Nanobody design against a Kallipyga PaaI family thioesterase

This site on a PaaI family thioesterase from Kallipyga poses a mixed chemical problem. A glutamate-rich strand lies beside a helix and loop bearing hydrophobic side chains, so a binder must accommodate negative charge, backbone polar groups and nonpolar surface within a small area. All structures and binding outcomes here come from computation, not experiment.

Target sequence: MIKEENLRFRINHNNFGLHIGVECEEVGEGYAEASMKIGEDLTNPYRIAQGGSLVSLADATMALALVYLDEAVTTIDISYHFMDSIKEGGTAYCRAEVANEGKKIVTLKAEVSDGEKILGISTATYYRLGRPMLPEGWEEREK

Starting nanobody: QVQLQESGGGLVQPGGSLRLSCAASGTDVFLYKMGWYRQAPGKERELVASIIASGKKNYAESVEGRFTISRDNVKNTLYLQMNSLKPEDTAMYYCRDNRSGSWGQGTQVTVSS

Numbering is sequential along each chain. Target residues are labelled as such, and all others belong to the nanobody. Each trial is made on, and compared with, the parent sequence, meaning the best design so far.

Trial 1 is R99→F in CDR3, where the arginine forms a salt bridge with target E26 and rests against target Y31. The mutation is predicted to weaken binding. Phenylalanine touches only target E26, which probably does not repay the lost charge pair and ring contact.

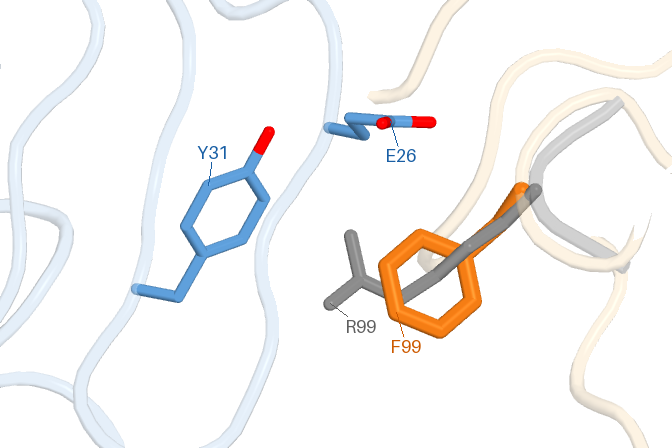
R99→F beside target E26 and Y31, with the old side chain gray, the new one orange and target residues blue. Each close-up shows one of several predicted models, with close polar atoms joined by dashes; only those that persist from model to model count as bonds in the text.

Trial 2 is Y32→R in CDR1, replacing a ring that lies against target E26. The predicted effect is positive, and R32 joins the parent sequence. Arginine keeps that contact and hydrogen-bonds to the backbone of target V27. L31 also meets target V27, and K33 forms a salt bridge with target E25, although R99 loses its bridge to target E26. A long, positive hydrogen-bond donor seems to suit this acidic strand.

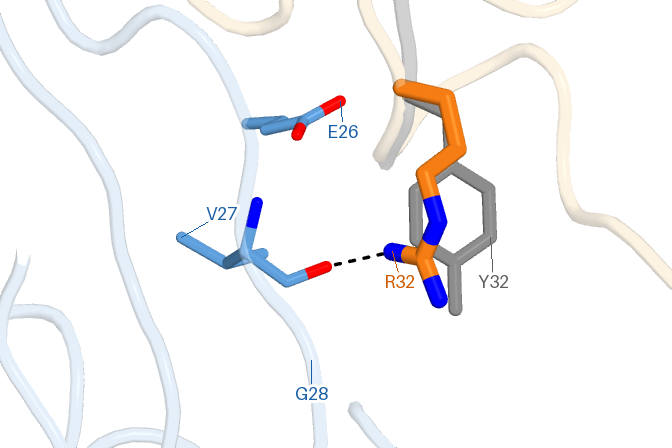
Y32→R with target E26, V27 and G28.

Trial 3 is S54→N in CDR2. The serine touches target I11 and C24, hydrogen-bonds to target E23 and pairs backbone to backbone with target C24. The variant underperforms in silico. Asparagine keeps the backbone pairing and the target I11 contact but loses the others. K56 gains a salt bridge with target E23, while A53 loses its backbone bond to target C24, suggesting that the larger residue disturbs the loop's fit.

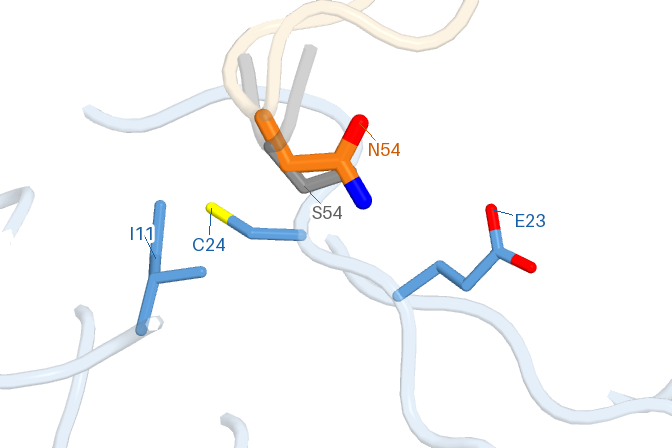
S54→N with target I11, E23 and C24.

Trial 4, F30→K, replaces a CDR1 ring resting on target E4. The result is a predicted loss. Lysine touches the same glutamate without forming a salt bridge, and S54 loses contact with target I11. The broad nonpolar ring may fit this helix better than a flexible charge does.

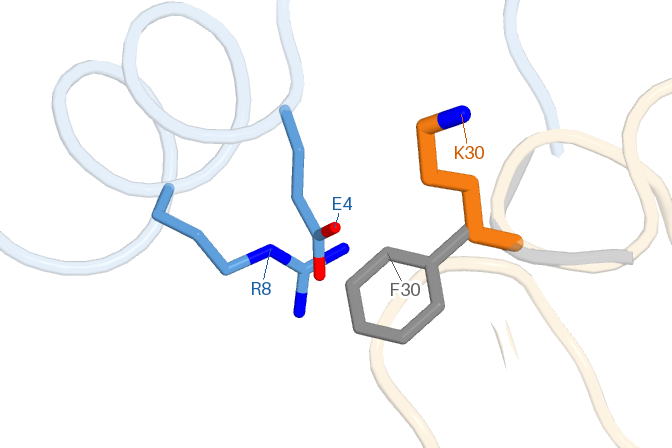
F30→K near target E4 and R8.

Trial 5 is K56→T/R99→F. In CDR2, K56 lies against target E23, while R99 now touches target E26 and Y31 and hydrogen-bonds to the latter. The pair is predicted to be beneficial, and both mutations carry forward. Threonine adds a hydrogen bond to target E23, and phenylalanine contacts target E26 and Y31. The new bond may help, but neither mutation is isolated here, and the earlier R99→F trial used a different parent sequence.

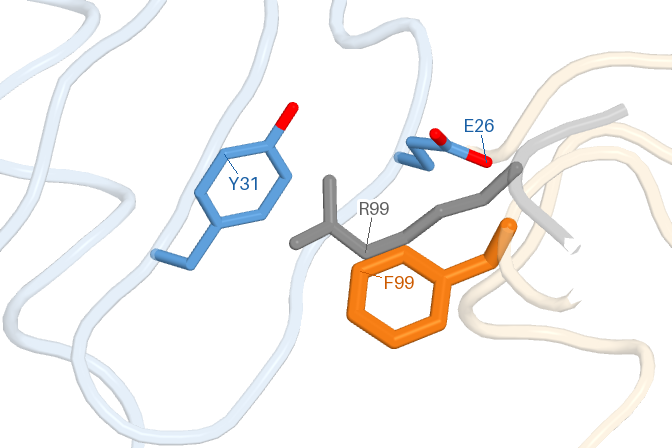
R99→F with target E26 and Y31.

Trial 6 is A53→W. This CDR2 alanine nestles against target C24 and makes backbone hydrogen bonds with target C24 and E25. The mutation is predicted to be strongly deleterious. The variant cannot be placed reliably on the target, probably because an indole has no room where the backbones approach so closely.

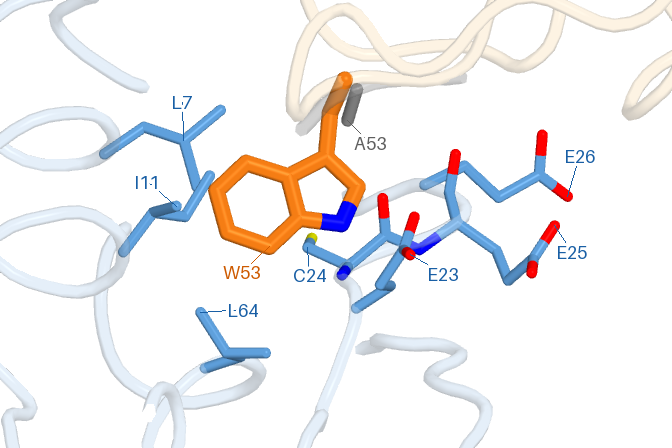
A53→W laid onto the earlier design's pose, among target L7, I11, C24 and E25.

Trial 7, I52→F, changes a CDR2 residue that leans on target E25. A large predicted loss follows. The ring touches target E23 as well as E25, and K33 trades its backbone hydrogen bond with target E26 for one with target E25. The added bulk may shift how the loops meet the strand.

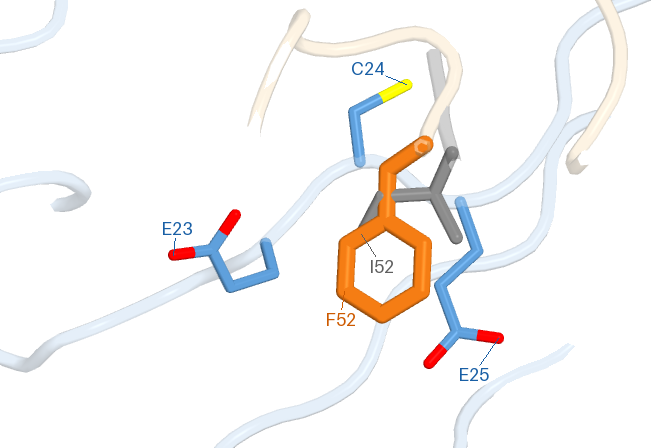
I52→F with target E23, C24 and E25.

Trial 8 is R32→T/T56→K, replacing the residues that hydrogen-bond to the target V27 backbone and to target E23, respectively. The pair is predicted to weaken binding greatly. T32 bonds to target E26 instead, K56 merely touches target E23, and F30 gains contact with target L7. Either lost hydrogen bond could contribute.

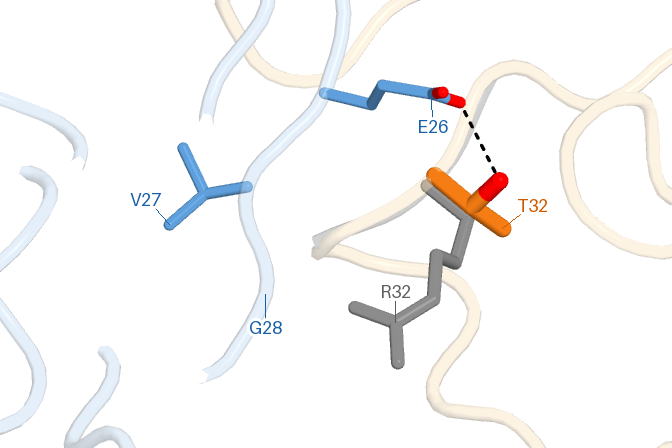
R32→T with target E26, V27 and G28.

Trial 9, R32→K/T56→R, replaces the same partners of target V27 and E23. It underperforms in silico. Lysine preserves the bond to the target V27 backbone, and arginine forms salt bridges with target E23 and E25, but S54 loses its hydrogen bond to target E23. The new charge pairs may come at serine's expense, though the two mutations cannot be separated.

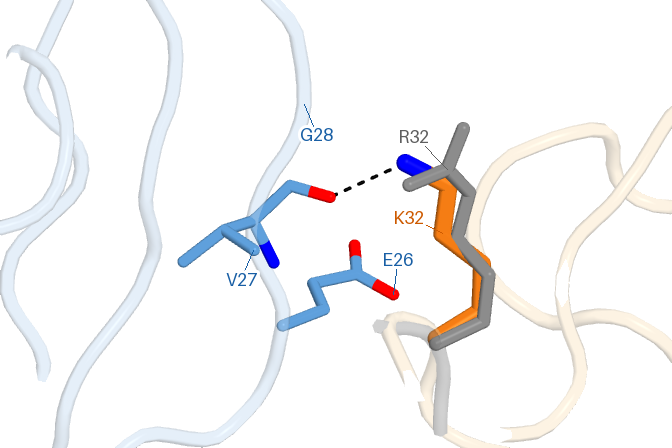
R32→K with target E26, V27 and G28.

Trial 10 is K33→H in CDR1. The lysine has a salt bridge with target E25 and a backbone hydrogen bond to target E26. The predicted effect is negative. The backbone bond survives and F30 gains contact with target L7, but the salt bridge disappears, probably because histidine is shorter and mostly uncharged.

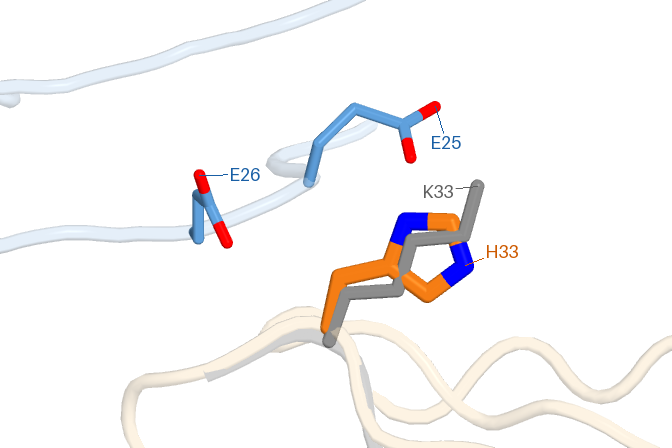
K33→H with target E25 and E26.

Trial 11 is V29→I, at a CDR1 position with no lasting target contact. It is predicted to strengthen binding, and I29 enters the parent sequence. Isoleucine also stays off the target, while neighbouring F30 gains contact with target L7. An effect on loop shape is possible, but that contact also appears in lower-ranked variants, so the contacts do not explain the gain.

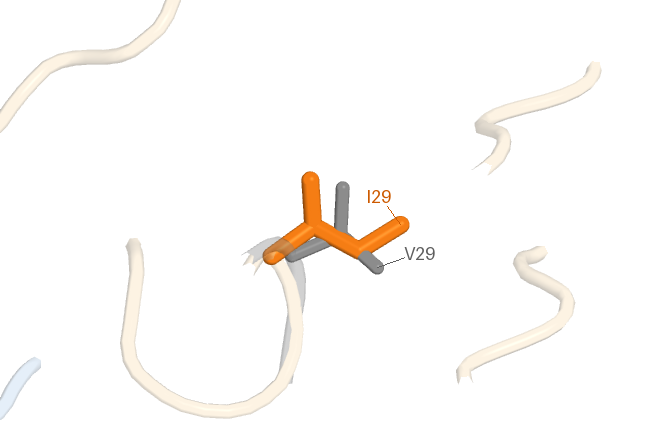
V29→I, with no target residue close enough to draw.

Trial 12 is A53→N/F99→L. A53 pairs with the backbone of target C24 and E25, and F99 covers target E26, G28 and Y31. The predicted effect is strongly negative, and no reliable binding arrangement emerges. Crowding at position 53 would fit the tryptophan result, but losing the ring at 99 may also matter.

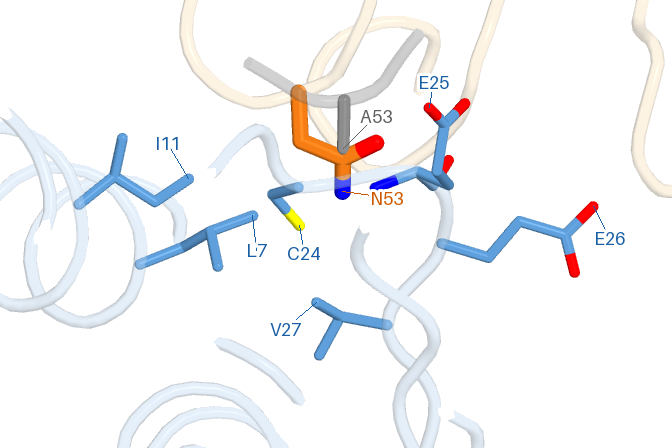
A53→N with target L7, I11, C24 and E25.

Trial 13 returns to F30→K, with the ring now spanning target K3, E4 and L7. This time the predicted loss is large. Lysine retains only target E4, and framework residue N73 loses its hydrogen bond to that glutamate. The ring covers more surface in this parent sequence, which may be why its removal costs more.

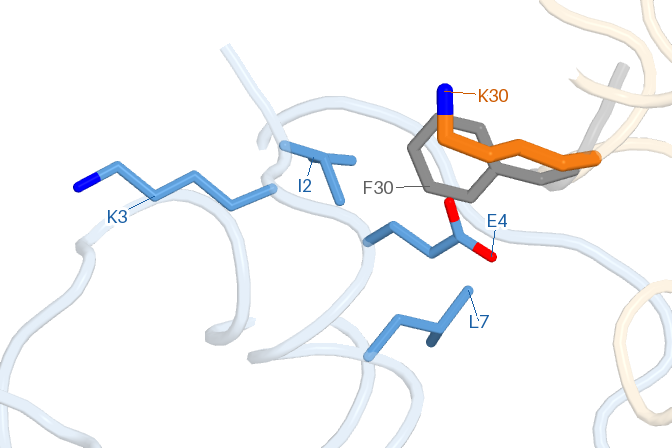
F30→K with target I2, K3, E4 and L7.

Trial 14, I52→R, again replaces the isoleucine resting on target E25. It is predicted to be deleterious. Arginine reaches target E23 and forms a salt bridge with target E25, but A53 no longer nestles against target C24 and F99 leaves target G28. As with phenylalanine, a larger side chain seems to unsettle neighbouring contacts.

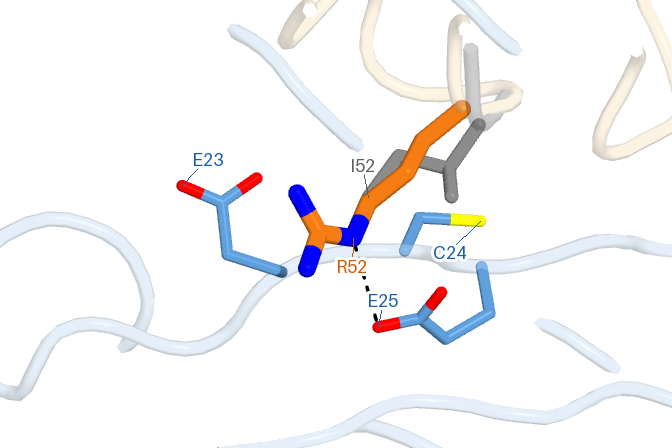
I52→R with target E23, C24 and E25.

Trial 15 is S54→R/F99→W. The serine touches target I11 and hydrogen-bonds to target E23 and C24, while F99 covers target E26, G28 and Y31. The variant underperforms badly in silico. Arginine forms a salt bridge with target E23 but leaves target I11, and tryptophan adds contact with target V27. A53 loses its backbone bond to target C24, as it does with S54→N, hinting at crowding at 54 without clearing W99.

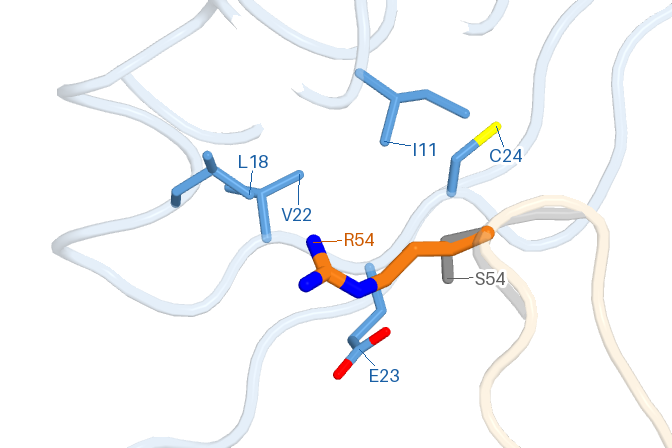
S54→R with target I11, E23 and C24.

Trial 16, A53→D/T56→N, changes the alanine paired with target C24 and E25 and the threonine bonded to target E23. The pair is predicted to weaken binding severely, and the placement of the nanobody becomes uncertain. Aspartate would bring both bulk and negative charge to the acidic strand, although its effect is not separable from that of N56.

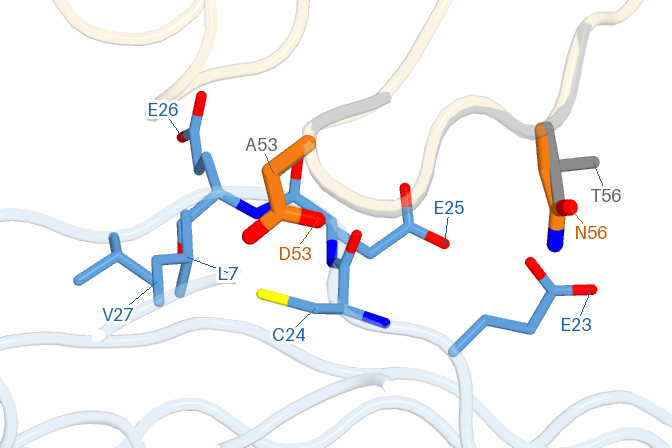
A53→D/T56→N laid onto the earlier design's pose, along target E23 to V27.

Trial 17 is R32→N/T56→N, replacing the hydrogen-bond partners of target V27 and E23. The outcome is a large predicted loss. N32 only grazes target E25 and E26, N56 touches target E23 without bonding, and K33 loses its backbone bond to target E26. These missing bonds probably contribute, in unknown shares.

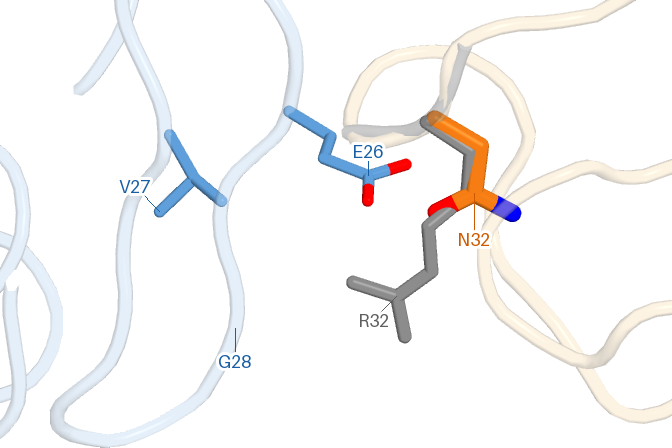
R32→N with target E26, V27 and G28.

Trial 18 is L31→T in CDR1. The leucine touches target I2 and V27 and pairs with the backbone of the latter. The mutation is predicted to be about neutral and is not carried forward. Threonine keeps all these contacts, and F30 also reaches target I2, suggesting some freedom in side chain as long as the backbone pairing holds.

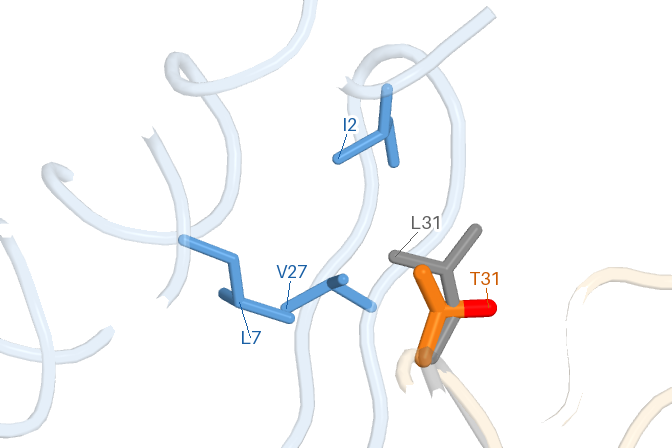
L31→T with target I2, L7 and V27.

The best design overall carries V29→I/Y32→R/K56→T/R99→F. It far outperforms the starting nanobody in silico, and its interface is predicted with confidence.

Final sequence: QVQLQESGGGLVQPGGSLRLSCAASGTDIFLRKMGWYRQAPGKERELVASIIASGTKNYAESVEGRFTISRDNVKNTLYLQMNSLKPEDTAMYYCRDNFSGSWGQGTQVTVSS

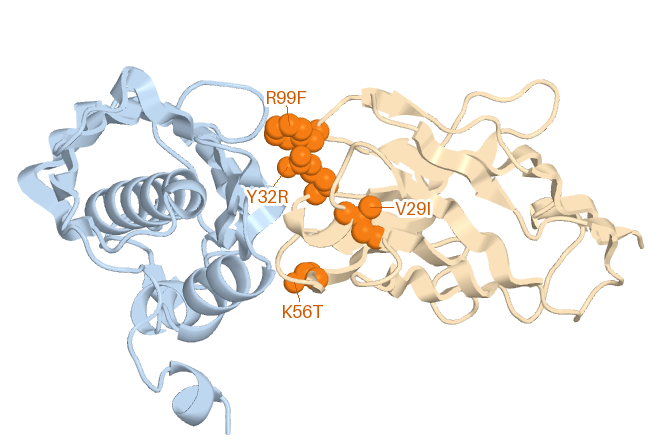
The final complex, with the target pale blue, the nanobody pale orange and side chains that differ from the start as orange spheres.

The predictions favor a binder that hydrogen-bonds to the target strand's backbone, through positions 53 and 54 at target C24 and E25 and positions 31 and 32 at target V27. They favor compact CDR2 side chains: isoleucine at 52, alanine at 53 and serine at 54. In CDR1 they favor arginine at 32, lysine at 33 facing target E25, and phenylalanine at 30 over target K3, E4 and L7. Isoleucine at 29 is preferred without direct contact, and position 31 accepts leucine or threonine. Threonine at 56, bonded to target E23, and phenylalanine at 99, against target Y31, are supported as a pair.

The predictions argue against enlarging positions 52 to 54, especially 53, and against swapping the ring at 30 for lysine. They also discourage adding positive charge simply because the strand is acidic, since variants that gain salt bridges from CDR2 while losing nearby contacts consistently rank lower.